# Designing a minibinder against LptA

The target is the lipopolysaccharide export system protein LptA from Alteromonadaceae.

Target sequence: MYKPNMIPSLKHNLLLCLLACGGAQATEGDFQQPIQVSSGSQFVDGKNKTSVFKDNVRIEQGSLLIQADEVEVIASEGKGKEVFIATGNPTTYSQLMEDGSRISASAQRIQYRVNGRQIALEGQAQFQQDNSMVKGDRIIFDMDAEQLLAEGSKQGEERVTTVFQPEEKAAGNDNQNQKEPQEP

The site is largely β-strand, with hydrophobic residues such as I59, I66 and F84, bordered by short helices and charged loops. The binder is a helical protein of 69 residues.

Starting binder: SSAHFNLIRLLFLIIFAQSMAGQMSEEEKEDFLEYFEDVYEDLLEENPSESQKKGGESMLERVREILSQ

Predicted complex (target, then binder):
């Protein structure tokens, strides 16, 4: 047999490491992994300190995956004021977090302003963490206030939709909390 | 979390450095590294997990390598 196994003892060792380290992971985390960026073209403007990646942009590091039509890194305003902009139809971000939850986001435009400590998802915006999801025309995450604002379109065509599911069935045990997740 | 966002911030700074290093003067590289290290310090102040600390260390090592070309 060519594959006696998937190496049972290695699997047991990985599990033991996770348990013994109090949830530290047995494998290297995403940010220790190689960084891979691909695009059809890249333009770099050293004078204005901007970099633009175009045409099927894909950024990977471990489980972190960003896919967009265009990604722009703008450092022209100086340190602490960078802006990162990804656009596409849709632009997507996903990552498997250390606690095992999966986070994903999609929108026509995803923007991170370092100075404002704010992430904006604009245009058919959707944010999901495991079984909970928020949809709207625009979702703004403010890291300082730990607040999430979701808005529908001004025309009312796209409404805010929120889905909450507890990790286990909502069977009415003592954990009958309000149906909204406590997301920052 | 704030630590996680600082790691994503570092990721984008590495991507920027990979694209810009050949056009940077030595002074600009020193300024950029100082800024990168400031963001790395922000990560450390946010109570990162051990994996997050190792990720930050790995990324700091990578940017130093990129800028030393």
């Amino acid at each position: 047999m060519y594959k006696p196994n998937m190496i049972p003892s290695l699997k047991h060792n990985l599990l033991l490491c996770l348990l013994a380290c109090g949830g530290a992971q047995a494998t290297e985390g995403d940010f220790q992994q190689p960084i891979q960026v691909s695009s059809g073209s890249q333009f770099v403007d050293g004078k204005n300190k901007t970099s633009v990646f175009k045409d099927n942009v894909r950024i990977e590091q471990g489980s972190l995956l960003i896919q967009a039509d265009e990604v722009e890194v703008i450092a022209s305003e100086g340190k602490g004021k960078e802006v990162f902009i990804a656009t596409g139809n849709p632009t997507t971000y996903s990552q498997l977090m250390e606690d095992g939850s999966r986070i994903s986001a999609s929108a026509q435009r995803i923007q991170y302003r370092v100075n404002g400590r704010q992430i904006a998802l604009e245009g058919q915006a959707q944010f999901q963490q495991d079984n909970s999801m928020v949809k709207g025309d625009r979702i703004i995450f403010d890291m300082d206030a730990e607040q999430l604002l979701a808005e529908g379109s001004k025309q009312g065509e796209e409404r805010v939709t929120t889905v909450f599911q507890p990790e286990e069935k909502a069977a009415g045990n003592d954990n009958q909390n309000q149906k909204e997740p406590q997301e920052p | 979390s704030s630590a996680h966002f600082n790691l994503i911030r570092l990721l984008f700074l590495i991507i920027f450095a990979q694209s810009m290093a050949g056009q940077m003067s030595e002074e600009e590289k020193e300024d950029f590294l100082e800024y990168f290290e400031d963001v790395y310090e922000d990560l450390l102040e946010e109570n990162p997990s051990e994996s997050q600390k190792k990720g930050g260390e790995s990324m700091l090592e990578r940017v130093r390598e990129i800028l030393s070309q």

All structures and outcomes here are model predictions, unverified by experiment. Each mutant is made from, and compared with, the current lead, initially the starting binder. Mutated residues belong to the binder, and the residues they touch belong to the target.

## Mutant 1

Q: M20, in the binder's first helix, rests on V44 and G46. Could you tell me whether M20→F improves affinity?

A: No, predicted affinity is steady. The ring reaches K49, T50, S51, V73 and A75, but binder F16 loses K49 and T50, so the gain may merely replace a neighbour's packing.

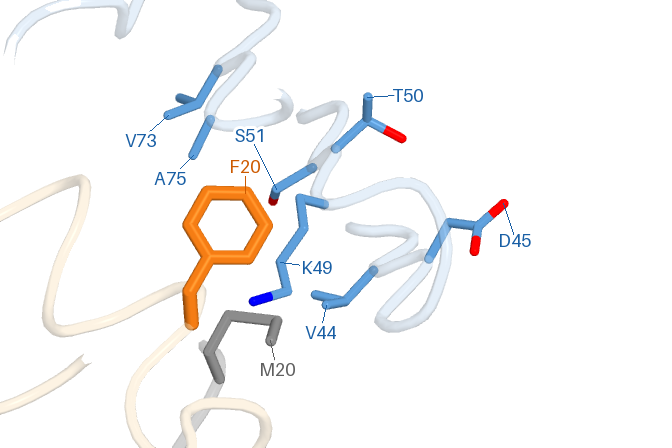
M20→F near target V44, K49 and V73, with the old side chain gray, the new one orange and target residues blue. In every panel, a dashed line is a polar contact in that particular model; some don't hold up in repeat predictions, and the text doesn't count them.

## Mutant 2

Q: F16 packs against K49, T50, V73 and A75. Y35, in the second helix, contacts K79 and G80 and hydrogen-bonds to E82. Rate F16→W with Y35→F: helps, hurts, or neutral?

A: Neutral, in the prediction. W16 keeps only V73, and F35, lacking the hydroxyl, only K79. The contacts do not explain why these losses cost so little.

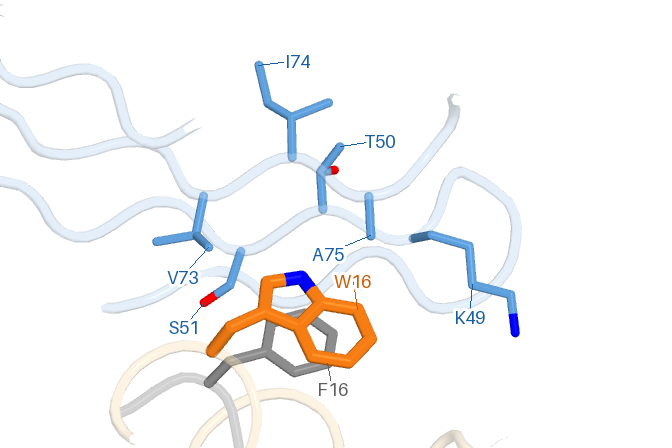
F16→W near target K49, V73 and A75.

## Mutant 3

Q: I15 sits against V37, F53 and I59, and M59, in the third helix, against F31. How would binding shift with I15→T and M59→F?

A: It is predicted to weaken greatly. T15 retains only F53, while F59 adds I35 and Q61. A small polar residue in a hydrophobic patch is the likelier culprit, though neither mutation is isolated.

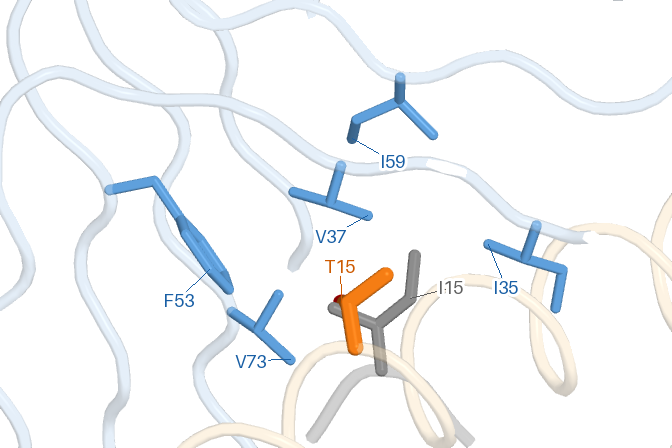
I15→T near target V37, F53 and I59.

## Mutant 4

Q: F5 covers I119, F141 and M143, and I8 touches F31. Do F5→K and I8→L improve affinity?

A: No, computed affinity holds. L8 keeps F31. K5 loses I119 and F141 but packs against M143 and hydrogen-bonds to its backbone, perhaps compensating.

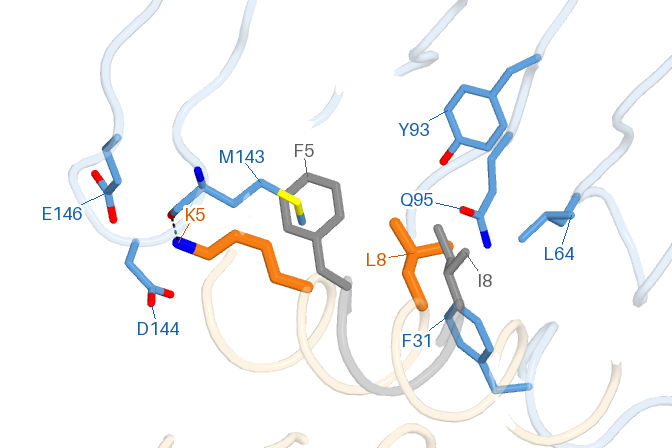
F5→K and I8→L near target F31 and M143.

## Mutant 5

Q: R9 leans on V114, M20 contacts V44 and G46, and Q23 grazes the same pair. How do you rate R9→K, M20→A and Q23→A?

A: Neutral, as modelled. K9 touches Y112 and V114, while both alanines only brush the target. The original side chains at 20 and 23 seem to contribute little.

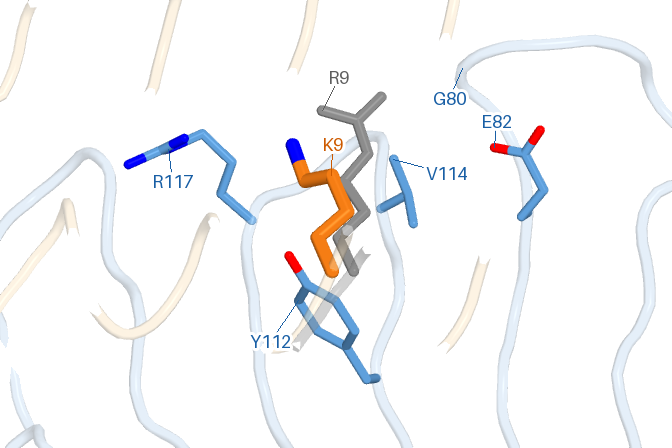
R9→K near target Y112 and V114.

## Mutant 6

Q: F12 packs against I66 and F84, Q23 skims V44 and G46, and E34 skims K79. What would F12→L, Q23→H and E34→R do to binding?

A: No shift is expected. L12 trades I66 for Y112, H23 settles on V44 and G46 with a backbone hydrogen bond to K49, and R34 finds no lasting partner. Leucine plausibly preserves the hydrophobic character needed at 12.

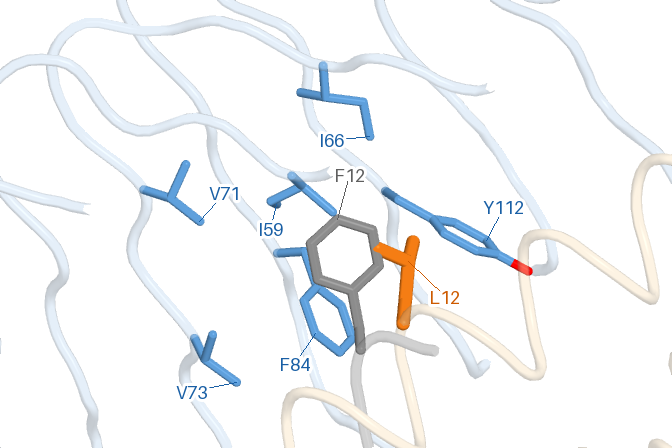
F12→L near target I66, F84 and Y112.

## Mutant 7

Q: S19 hydrogen-bonds to target S51. Does S19→R improve affinity?

A: No, predicted affinity drops. R19 lies against V44, S51 and F53 without that hydrogen bond, and binder F16 and Y35 also lose interactions. The spot probably suits a small polar group better than a long, charged one.

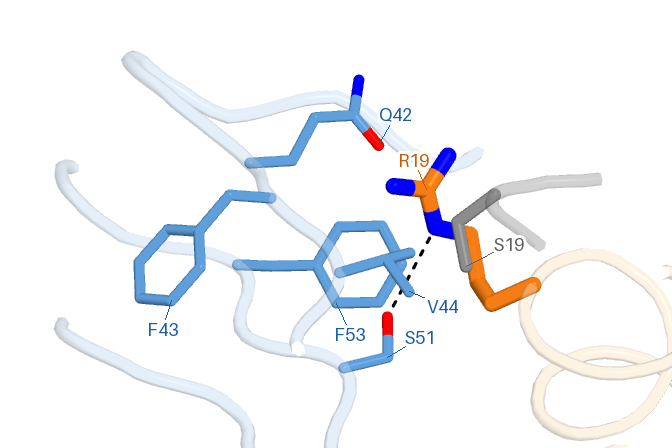
S19→R near target V44, S51 and F53.

## Mutant 8

Q: In the third helix, binder S51 hydrogen-bonds to E98, and R62 grazes P34 and I35. Do S51→R and R62→M help, hurt, or neither?

A: They help in the prediction, and this mutant becomes the current lead. R51 lies along E98 and hydrogen-bonds to the T27 backbone, while M62 packs against I35. Longer reach at 51 or hydrophobic contact at 62 could be responsible.

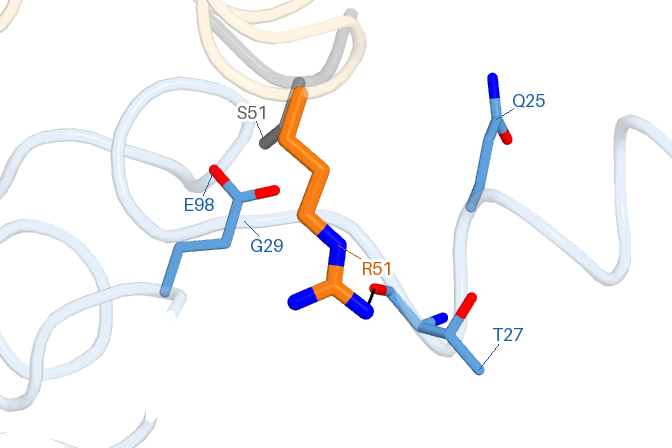
Binder S51→R near target T27 and E98.

## Mutant 9

Q: L11 contacts I35 and L64, F12 contacts I66 and F84, and F16 contacts K49, V73 and A75. How would binding respond to L11→A, F12→H and F16→Y?

A: It is expected to weaken sharply. The model cannot place the binder reliably, so new contacts are unknown. Shrinking one hydrophobic residue and making two more polar probably undermines the central packing, but the blame cannot be apportioned.

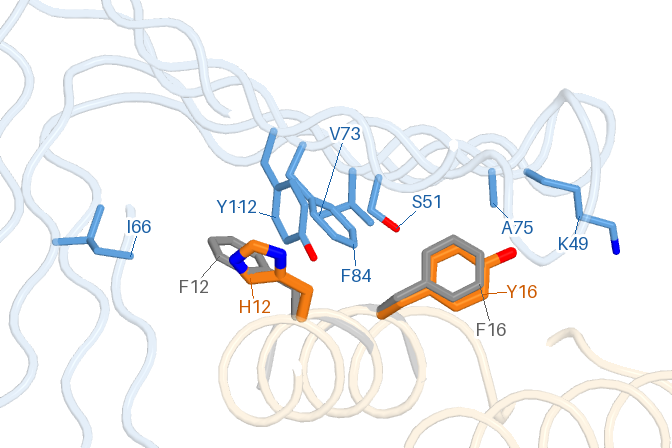
F12→H and F16→Y laid onto the earlier design's pose, near target I66, V73 and F84.

## Mutant 10

Q: R9 rests on Y112 and V114, loop residue S49 hydrogen-bonds to E98, and G55 skims F31 and Q32. Is affinity improved by R9→Q, S49→K and G55→S?

A: No, modelled affinity is steady. Q9 keeps both partners and adds a backbone hydrogen bond to Y112, S55 meets F31, and K49 of the binder only brushes E98. Gains and losses may cancel.

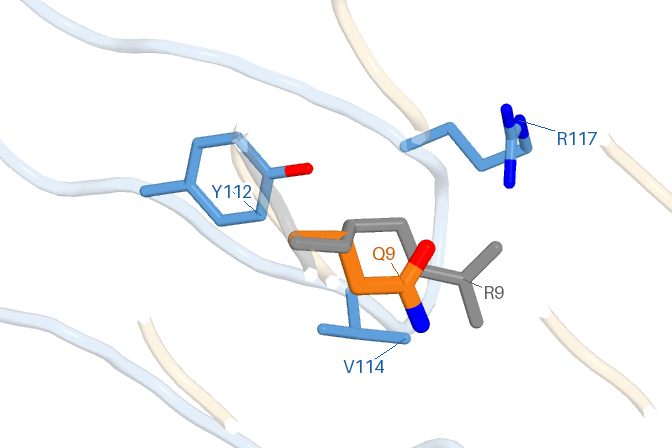
R9→Q near target Y112, V114 and R117.

## Mutant 11

Q: F12 sits against I66 and F84. How do you rate F12→L alone?

A: Neutral, by prediction. L12 again contacts F84 and Y112, suggesting that this position does not require an aromatic ring.

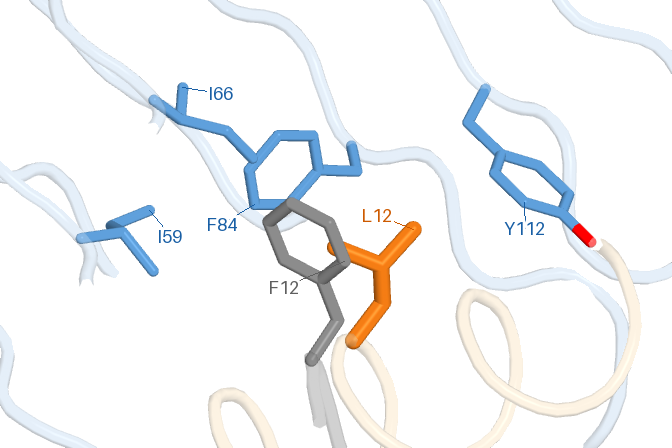
F12→L near target I66, F84 and Y112.

## Mutant 12

Q: Y35 lies against K79, G80 and E82, hydrogen-bonding to the last. How would binding shift with Y35→W?

A: It is predicted to strengthen, giving a new current lead. W35 keeps K79 and the E82 hydrogen bond, exchanging G80 for A75 and G78, and binder D38 gains a salt bridge to K79. The indole probably covers more of this loop while still offering a hydrogen-bond donor.

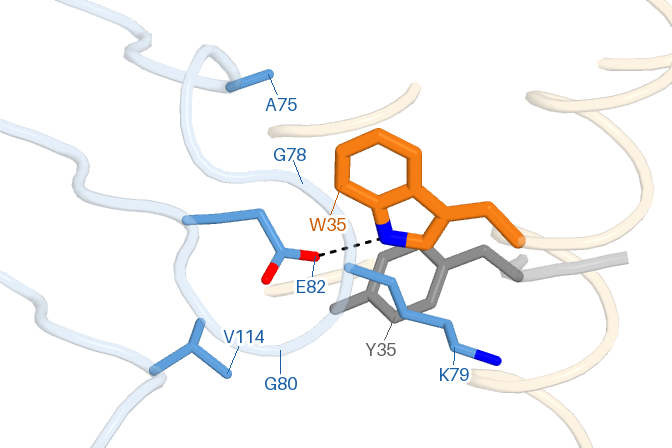
Y35→W near target A75, G78, K79 and E82.

## Mutant 13

Q: L11 touches I35 and L64. M20 now touches V44, D45, G46, K49 and T50, and D42 has no stable partner. Do L11→M, M20→I and D42→E improve affinity?

A: Yes, computed affinity improves, and this becomes the current lead. M11 adds I59 and Q61, I20 keeps just V44 and G46, and E42 remains unengaged. Flexible methionine filling the groove is a plausible cause, though it is not tested alone.

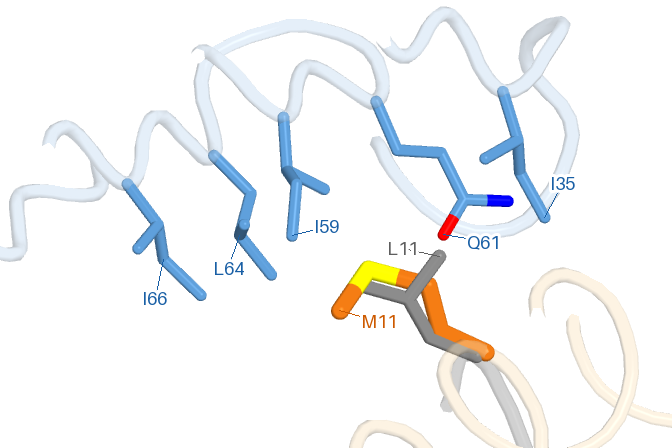
L11→M near target I35, I59, Q61 and L64.

## Mutant 14

Q: L13 grazes E82, and F16 packs against K49, T50, V73 and A75. Rate L13→Y with F16→R: helps, hurts, or neutral?

A: It hurts badly in the prediction. Y13 hydrogen-bonds to E82, but R16 retains only K49. Lost hydrophobic packing and a positive charge beside that lysine probably dominate, although Y13 may share the blame.

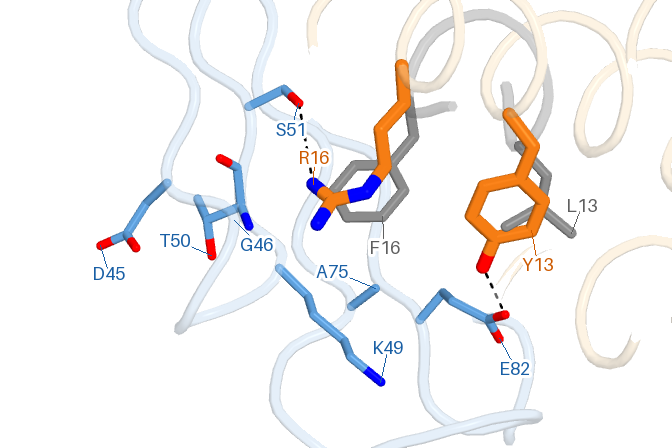
F16→R and L13→Y near target K49, A75 and E82.

## Mutant 15

Q: Q23 skims V44 and G46, K54 rests on Q32, and M59 on F31. What would Q23→D, K54→E and M59→P do to binding?

A: It is expected to weaken greatly. All three new residues make only glancing contact, and binder S49 and R51 lose their hold on E98. Proline may distort the third helix, and the added negative charge may also contribute.

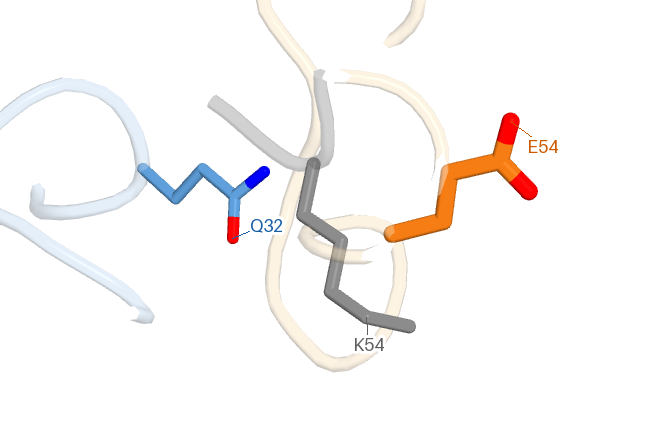
K54→E near target Q32.

## Mutant 16

Q: N6 brushes Y112, while R51 contacts E98 and hydrogen-bonds to the T27 backbone. Do N6→D and R51→E improve affinity?

A: No, predicted affinity is steady. D6 grazes Y112 and R117, and E51 packs against G29 and E98 despite the latter's like charge. The gain in mutant 8 therefore may not depend on arginine's charge.

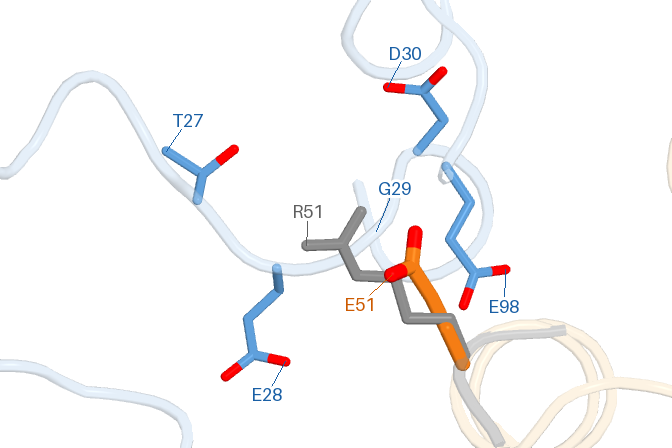
R51→E near target T27, G29 and E98.

## Mutant 17

Q: F16 contacts K49, T50, V73 and A75, and M59 contacts F31. How do you rate F16→L with M59→L?

A: Neutral, as modelled. L16 keeps every partner except A75, and L59 keeps F31. Leucine apparently supplies enough hydrophobic bulk at both positions.

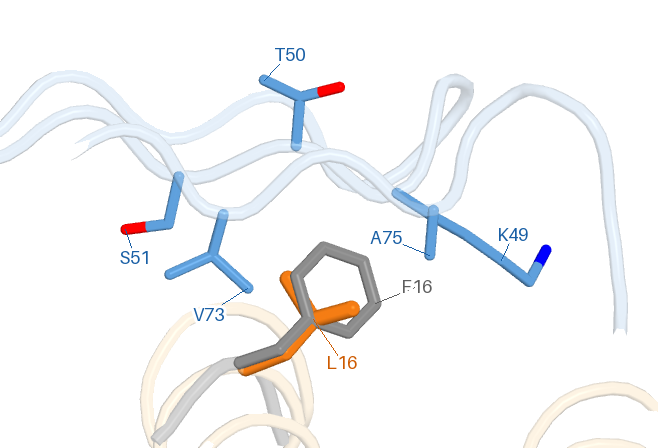
F16→L near target K49, T50 and V73.

## What this target wants

The best design is mutant 13, carrying L11→M, M20→I, Y35→W, D42→E, S51→R and R62→M. It is predicted to bind far better than the starting binder, with a confidently modelled interface.

Final binder: SSAHFNLIRLMFLIIFAQSIAGQMSEEEKEDFLEWFEDVYEELLEENPSERQKKGGESMLEMVREILSQ

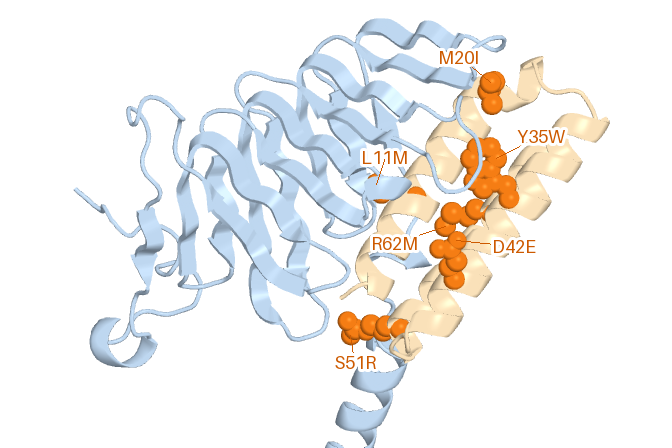
The final complex, with the target pale blue, the binder pale orange and side chains that differ from the start as orange spheres.

The predictions favor a hydrophobic face on the binder's first helix: methionine at 11 against I35, I59 and L64, phenylalanine or leucine at 12 against F84, isoleucine at 15 against V37 and F53, and phenylalanine, leucine or tryptophan at 16 against V73. Beside this face, they favor serine at 19, hydrogen-bonded to target S51.

On the flanks, they favor tryptophan at binder position 35, bonded to E82, and methionine or leucine at 59 over F31. Binder positions 5, 9, 20 and 51 tolerate varied side chains.

The predictions disfavor arginine at 19. They also argue against small or polar replacements across the hydrophobic face, arginine at 16 and proline in the third helix, although these appear only alongside other mutations.